User: A phenylalanine sits just before the glycine-rich tail of my target, the thiamine biosynthesis protein ThiS from Desulfosarcina alkanivorans. A 92-residue minibinder is modelled against it.

Target: MPGGVRGGGREAPLYSIGQLPLGAKIQGNGSVEETMDIQLNGRRTSVATGTTIGDLIRAKDLDPTTVVVERNLAIVASADWDRITLQGNDTLEILRFVGGG

Starting binder: DDFEEFKRLAREVVRSADIRKLRRLLKMFFRLMREAKNDKEMRRKLTDVMKNALKRLRKKVKSKSDKNAVSQVLQLVEKNPNFIPDYYDLMQ

Backbone model:
């Protein structure tokens, strides 16, 4: 629109947290996408088979220094996220520390 | 009194050195911090109790994985002493 998109320059506002890059589901190579369901923060969520906790955190654009992840009722340190592949029916809870500012 | 209950649970977690019980403490911490969103002094008191418990728990747990988990939570609490928890909603 008119040059009034100022952008407030830095629009630094966080983009929608519910948005996922669709790369894993958009392979488009003609093969059937394998997905599985997990419970994420109490909601059934479909993820590609083979997704690690680390992959999920990155896909959600979460800052790993601001979240705690529980998998199947156990806290998982961020150092272990890339080593843990999600399984069907896993229960995952992500708690985010949001600054008071 | 929820603050007294929180303190009692924190002592139980430290006494038992059971990292699995940390989950219960963390959930209660987040709930009380949200309930205290307009009470900065209560949030400070909750955070102080939580930090103390985590530091003591870290000294007692043995496995590398448990130490890493406790350390990560402690770092988050230390870096965000006035945070207001947001139970992250990944879907609209």
């Amino acid at each position: 629109m008119p040059g009034g998109v100022r952008g407030g320059g830095r629009e630094a506002p966080l983009y929608s947290i519910g948005q996922l890059p669709l790369g894993a589901k958009i392979q488009g190579n003609g093969s059937v996408e394998e997905t599985m369901d997990i419970q994420l923060n109490g909601r059934r969520t479909s993820v590609a088979t083979g997704t690690t906790i680390g992959d999920l955190i990155r896909a959600k654009d979460l800052d790993p220094t601001t979240v705690v992840v529980e998998r199947n009722l156990a806290i998982v340190a961020s150092a272990d996220w890339d080593r843990i592949t999600l399984q069907g029916n896993d229960t995952l809870e992500i708690l985010r520390f949001v600054g008071g500012g | 009194d929820d603050f007294e209950e929180f303190k009692r649970l924190a002592r139980e977690v430290v006494r038992s050195a059971d990292i699995r019980k940390l989950r219960r403490l963390l959930k209660m911490f987040f709930r009380l911090m949200r309930e205290a969103k307009n009470d900065k002094e209560m949030r400070r008191k909750l955070t102080d109790v939580m930090k103390n418990a985590l530091k003591r728990l870290r000294k007692k747990v043995k496995s590398k994985s448990d130490k890493n988990a406790v350390s990560q939570v402690l770092q988050l609490v230390e870096k965000n002493p006035n945070f207001i928890p947001d139970y992250y909603d990944l879907m609209q």

Expert: That is the target's Phe97, in a loop following a strand. All structures here are computed rather than measured, so every effect on binding is a prediction.

User: The first candidate changes binder lysine 27 to histidine, in helix 2. The lysine forms salt bridges with target Glu70 and Glu93 and rests on Leu95. Is this an upgrade?

Expert: Yes, a predicted upgrade, and it becomes the running best. His27 gives up the salt bridges but lies against Glu70, hydrogen-bonds to it and still meets Leu95. A compact ring may fit here better than a flexible chain.

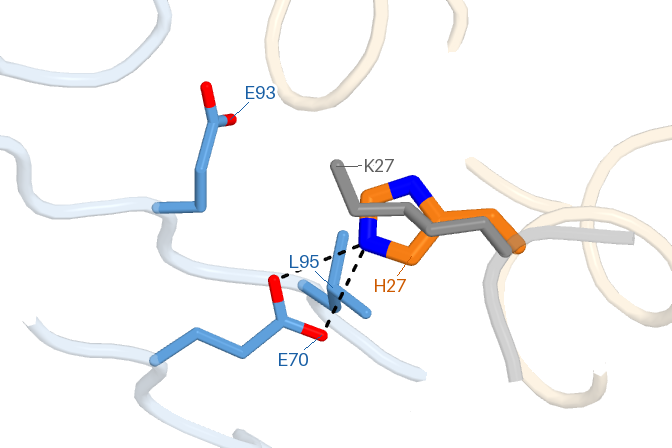
Lysine 27 to histidine beside target Glu70, Glu93 and Leu95, with the old side chain gray, the new one orange and target residues blue. Dashes in these pictures mark polar contacts in a single prediction; the text goes by what most predictions agree on, which may be fewer bonds.

User: Binder Leu76, in helix 4, touches target Thr65, Thr66, Val67, Val68 and Phe97. How does leucine 76 to valine change binding?

Expert: It boosts predicted binding and is carried forward. Val76 keeps those partners except Val67, while binder Gln72 gains a hydrogen bond to target Ser78, and binder Lys79 and Asn80 reach Thr65. The shorter side chain may let the helix settle closer.

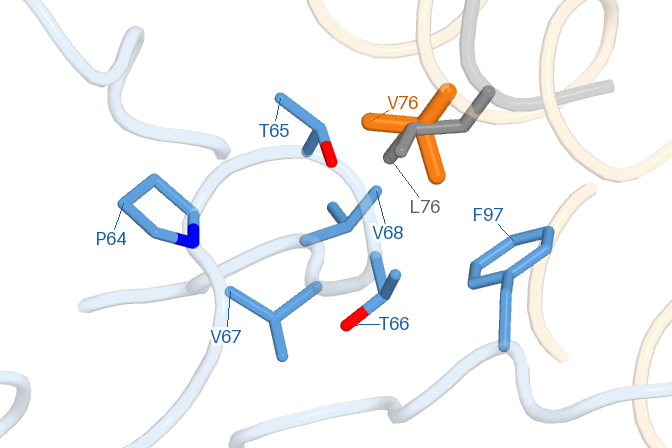
Leucine 76 to valine, with target Pro64 through Val68 and Phe97.

User: Binder Phe30, in helix 2, lies against target Leu95, Arg96 and Phe97. Is phenylalanine 30 to tryptophan affinity-enhancing, affinity-reducing or neutral?

Expert: Neutral in the prediction, so the running best stands. Trp30 covers the same residues. Binder Tyr87 gains contacts while His27 and Val77 lose some, perhaps an even trade.

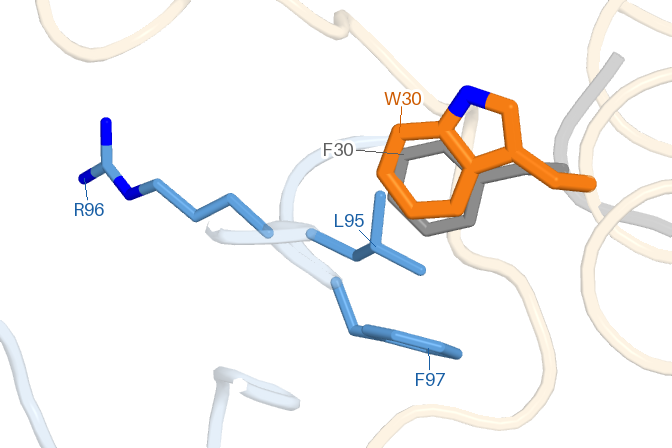
Phenylalanine 30 to tryptophan, with target Leu95, Arg96 and Phe97.

User: In helix 2, binder Leu22 touches target Ile75, and His27 meets Glu70 and Leu95. After leucine 22 to valine and histidine 27 to lysine, does binding go down?

Expert: Yes, predicted binding goes down, and both edits are dropped. Val22 still reaches Ile75, but Lys27 finds no lasting partner. That fits the earlier preference for histidine, though the valine may share the blame.

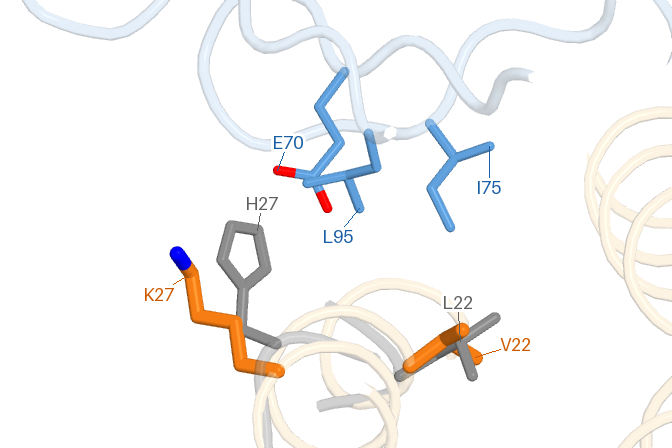
Histidine 27 to lysine and leucine 22 to valine, with target Glu70, Ile75 and Leu95.

User: Should leucine 22 to asparagine alone, at that same contact with target Ile75, bind worse than the running best?

Expert: Yes, it is expected to bind worse, so Leu22 stays. Asn22 has no stable hold on the target. A short polar amide is probably a poor partner for isoleucine's hydrocarbon side chain.

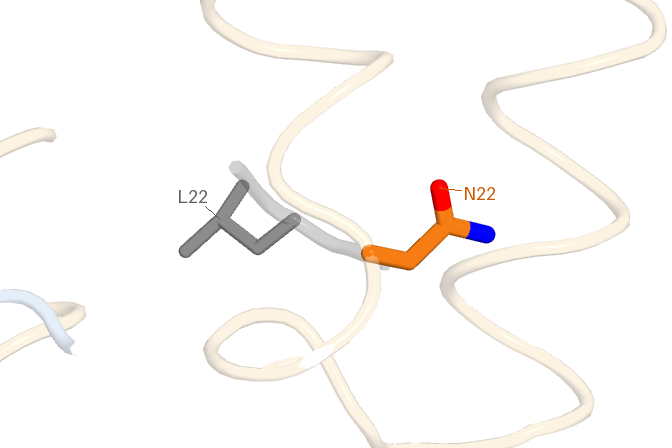
Leucine 22 to asparagine, with the old binder laid onto the new pose and no target residue near enough to draw.

User: In the binder's tail, Asp89 has no consistent partner and Leu90 touches target Ile94. Does aspartate 89 to asparagine with leucine 90 to alanine damage the interface?

Expert: No, modelled binding likely holds, though neither edit is kept. Asn89 grazes target Asn41, and Ala90 loses Ile94. Binder Tyr88 now meets Ile94, which may compensate.

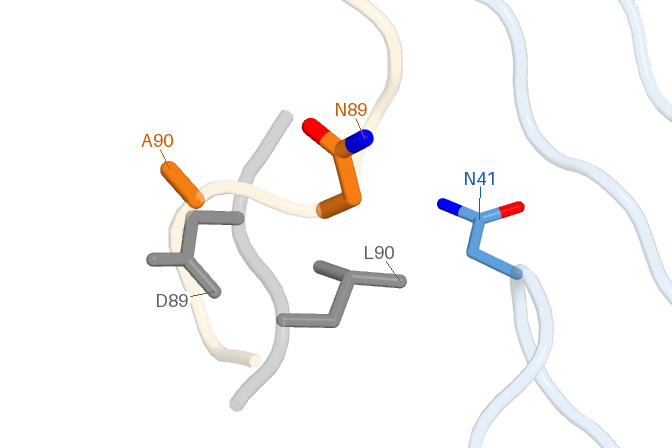
Leucine 90 to alanine and aspartate 89 to asparagine near target Asn41, with the old binder overlaid on the new pose.

User: Binder Lys79, in helix 4, touches target Thr65, and Phe83, in the following loop, touches Phe97. Is lysine 79 to glutamate with phenylalanine 83 to leucine an upgrade?

Expert: No, more of a predicted sidegrade, and the running best is unchanged. Glu79 only brushes Thr65, while Leu83 lies along target Phe97, Val98 and Gly99. Leucine may preserve the nonpolar contact, although the two edits could also offset each other.

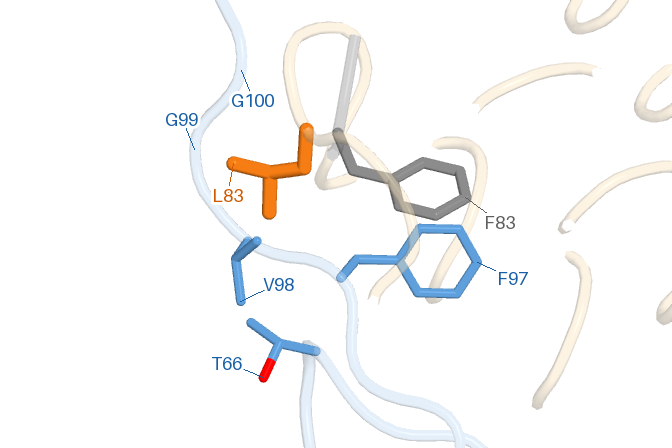
Phenylalanine 83 to leucine, with target Thr66 and Phe97 through Gly100.

User: Binder Phe29, in helix 2, just skims target Phe97, and Tyr88 in the tail currently has no firm contact. How do phenylalanine 29 to tyrosine and tyrosine 88 to aspartate change binding?

Expert: Together they boost computed binding, and both join the running best. Tyr29 now sits against Phe97, Asp88 stays unengaged, and binder Gln72 loses its hydrogen bond to Ser78. Fuller aromatic packing is a plausible reason, but neither edit is tested alone.

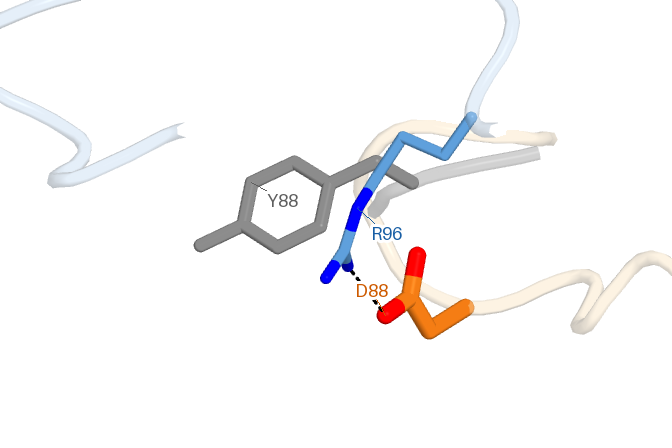
Tyrosine 88 to aspartate near target Arg96, with the old binder overlaid on the new pose.

User: Binder Phe30 touches target Leu95, Arg96 and Phe97, and Ala69 in helix 4 touches Ile75. How would you classify phenylalanine 30 to tryptophan combined with alanine 69 to valine?

Expert: As affinity-enhancing in the prediction, so both are kept. Trp30 covers Leu95 and Phe97 and hydrogen-bonds to the Arg96 backbone, while binder Leu26 reaches Phe97. Val69 meets Ile75, which binder Val73 releases. Tryptophan alone is neutral in the earlier candidate, so valine's extra nonpolar bulk may matter. However, the surrounding binder has changed and the hydrogen bond is new, so the credit stays with the pair.

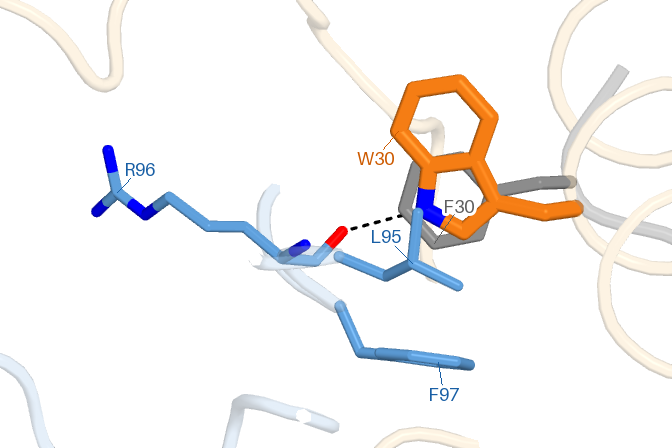
Phenylalanine 30 to tryptophan, beside target Leu95, Arg96 and Phe97.

User: Binder Phe83 now rests on target Phe97 and Val98. After phenylalanine 83 to asparagine, does binding go down?

Expert: Yes, it is predicted to fall, and Phe83 stays. Asn83 still touches Phe97 but loses Val98. Since the candidate carrying leucine here holds level, the position seems to need nonpolar bulk more than a ring as such.

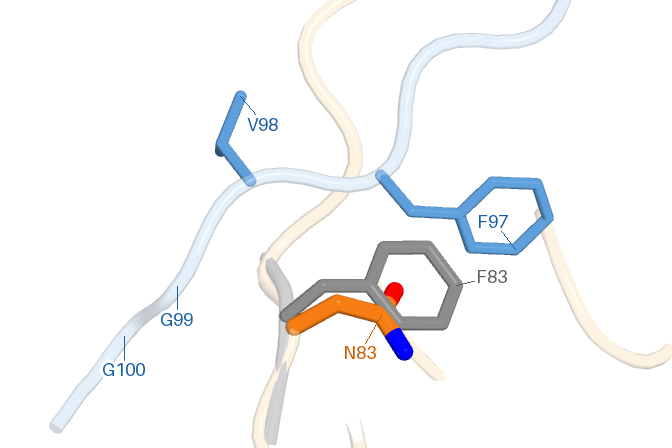
Phenylalanine 83 to asparagine near target Phe97 through Gly100, with the old binder overlaid on the new pose.

User: Binder Glu41, in helix 3, has no regular target contact. Ile84, in the loop, forms a backbone hydrogen bond with target Val98 and touches Gly100. Should glutamate 41 to arginine with isoleucine 84 to valine bind worse than the running best?

Expert: No, it is expected to bind about the same, and neither edit is adopted. Arg41 stays off the interface, and Val84 keeps both contacts. A bond between backbones probably depends little on one methyl group.

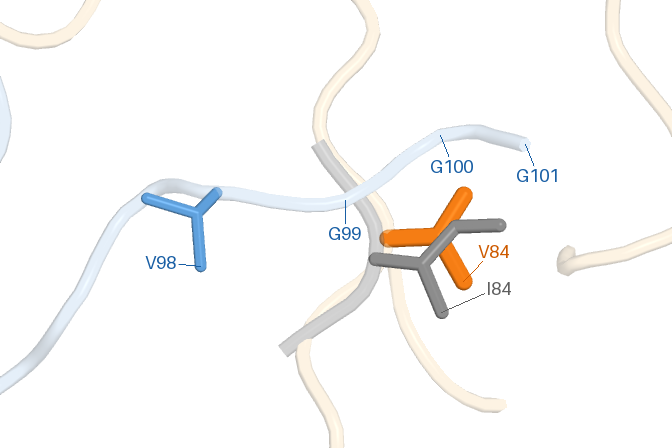
Isoleucine 84 to valine, with target Val98 through Gly101.

User: Binder Arg34 in helix 2 and Lys51 in helix 3 both lack a lasting target partner. Do arginine 34 to tyrosine and lysine 51 to leucine damage the interface?

Expert: No, predicted binding likely holds, and the running best stands. Neither new side chain engages the target, which is presumably why removing these charges matters little.

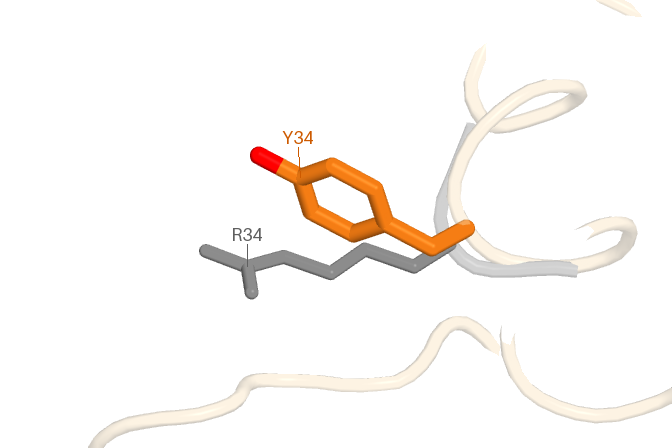
Arginine 34 to tyrosine, with no target residue near enough to draw.

User: In the running best, binder Leu90 now nestles among target Leu40, Asn41, Leu62, Ile94 and Arg96. Is leucine 90 to phenylalanine an upgrade?

Expert: No, a computed sidegrade, so Leu90 remains. Phe90 retains only Ile94 and Arg96. With the alanine candidate also level, this part of the tail seems adaptable, and its contacts are a poor guide to the outcome.

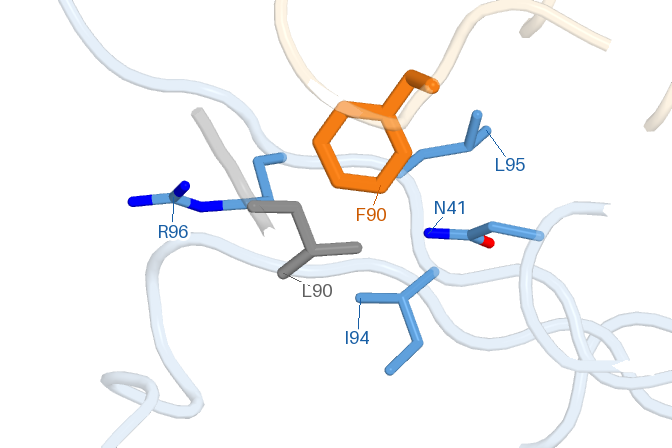
Leucine 90 to phenylalanine near target Asn41 and Ile94 through Arg96, with the old binder overlaid on the new pose.

User: Binder Trp30 covers target Leu95 and Phe97 and bonds to the Arg96 backbone. What does tryptophan 30 to asparagine do to binding?

Expert: It erodes predicted binding, so Trp30 stays. Asn30 keeps only Phe97. Phenylalanine and tryptophan both span this largely nonpolar stretch, so the loss of a broad ring probably matters more than the loss of the hydrogen bond.

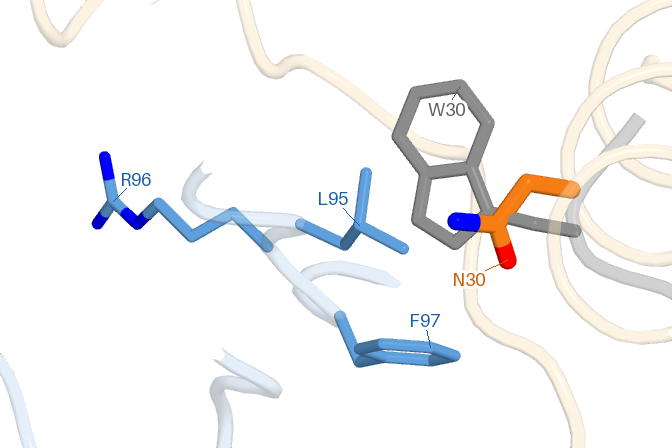
Tryptophan 30 to asparagine, with target Leu95, Arg96 and Phe97.

User: Binder Val77, in helix 4, grazes target Phe97, while Ile84 pairs with Val98 and touches Gly100. Is valine 77 to threonine with isoleucine 84 to valine enhancing, reducing or neutral?

Expert: Neutral for modelled affinity, and neither is carried forward. Thr77 makes the same glancing contact, and Val84 preserves the backbone bond and the contact with Gly100. Both replacements branch like the originals, which may explain the small effect.

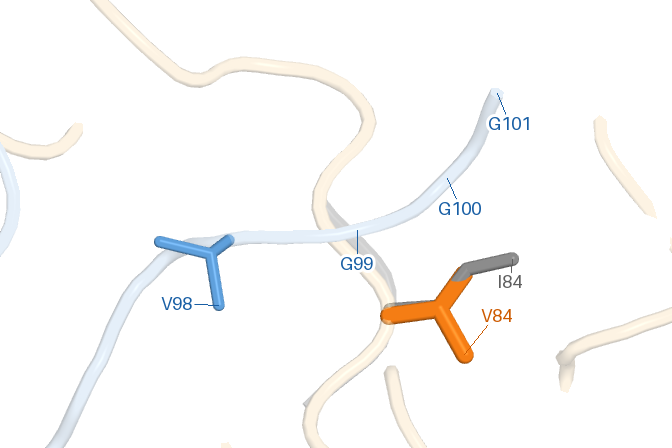
Isoleucine 84 to valine, beside target Val98 through Gly101.

User: Binder Leu25, in helix 2, has no settled target contact. Gln72, in helix 4, hydrogen-bonds to the backbone of target Val67 and touches Ser78. Should leucine 25 to alanine with glutamine 72 to threonine bind worse than the running best?

Expert: No, it is predicted to bind better, and both edits are kept. Thr72 leaves Val67, lies against Ala77 and Ser78, and hydrogen-bonds to Ser78's side chain and backbone. Ala25 stays off the interface. Binder Val73 regains Ile75, while Val76 and Lys79 lose Thr65 and Met91 loses Arg43. Threonine's short reach and hydroxyl may suit Ser78, but an indirect effect of Ala25 cannot be excluded.

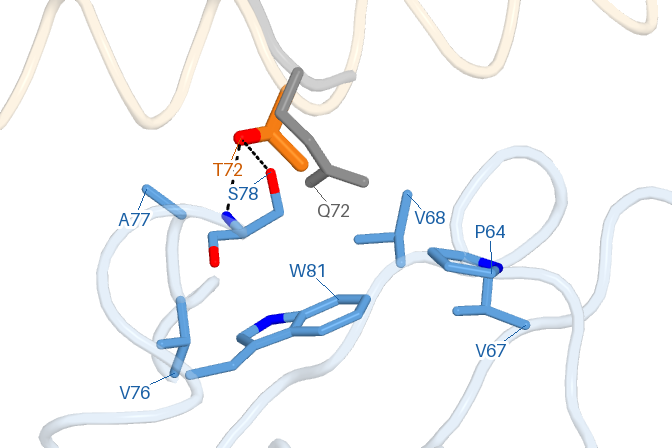
Glutamine 72 to threonine, with target residues including Val67, Ala77 and Ser78.

User: Which design is best overall?

Expert: That last candidate, predicted to bind far better than the start, with a confidently modelled interface. It carries Ala25, His27, Tyr29, Trp30, Val69, Thr72, Val76 and Asp88.

Final binder: DDFEEFKRLAREVVRSADIRKLRRALHMYWRLMREAKNDKEMRRKLTDVMKNALKRLRKKVKSKSDKNVVSTVLQVVEKNPNFIPDYDDLMQ

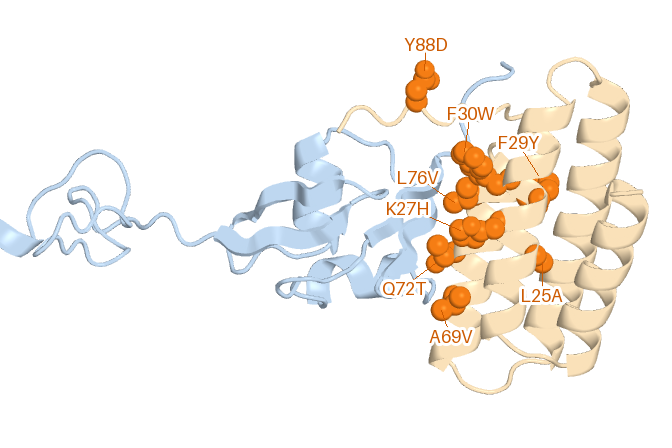
The whole final complex, with the target pale blue, the binder pale orange and side chains that differ from the start as orange spheres.

User: What does this target want from a binder?

Expert: The predictions favor nonpolar cover over target Leu95, Phe97 and Val98: a large aromatic at binder position 30 and a bulky hydrophobic residue at 83, with Leu26 and Tyr29 alongside. Around target Val68 and Ile75, they favor aliphatic side chains at binder positions 22, 69, 73 and 76, with valine preferred to leucine at 76.

At the polar edges, they favor binder His27 over lysine against target Glu70. The best design also sets Thr72 against target Ser78, though its support, like that for Tyr29 and Val69, comes from a paired edit. Binder position 84 keeps its backbone bond to target Val98 with either isoleucine or valine.

The predictions argue against asparagine at binder positions 22, 30 and 83, and perhaps against other small polar residues there. They show little to gain from the edits tried at 34, 41, 51, 77, 79, 89 and 90.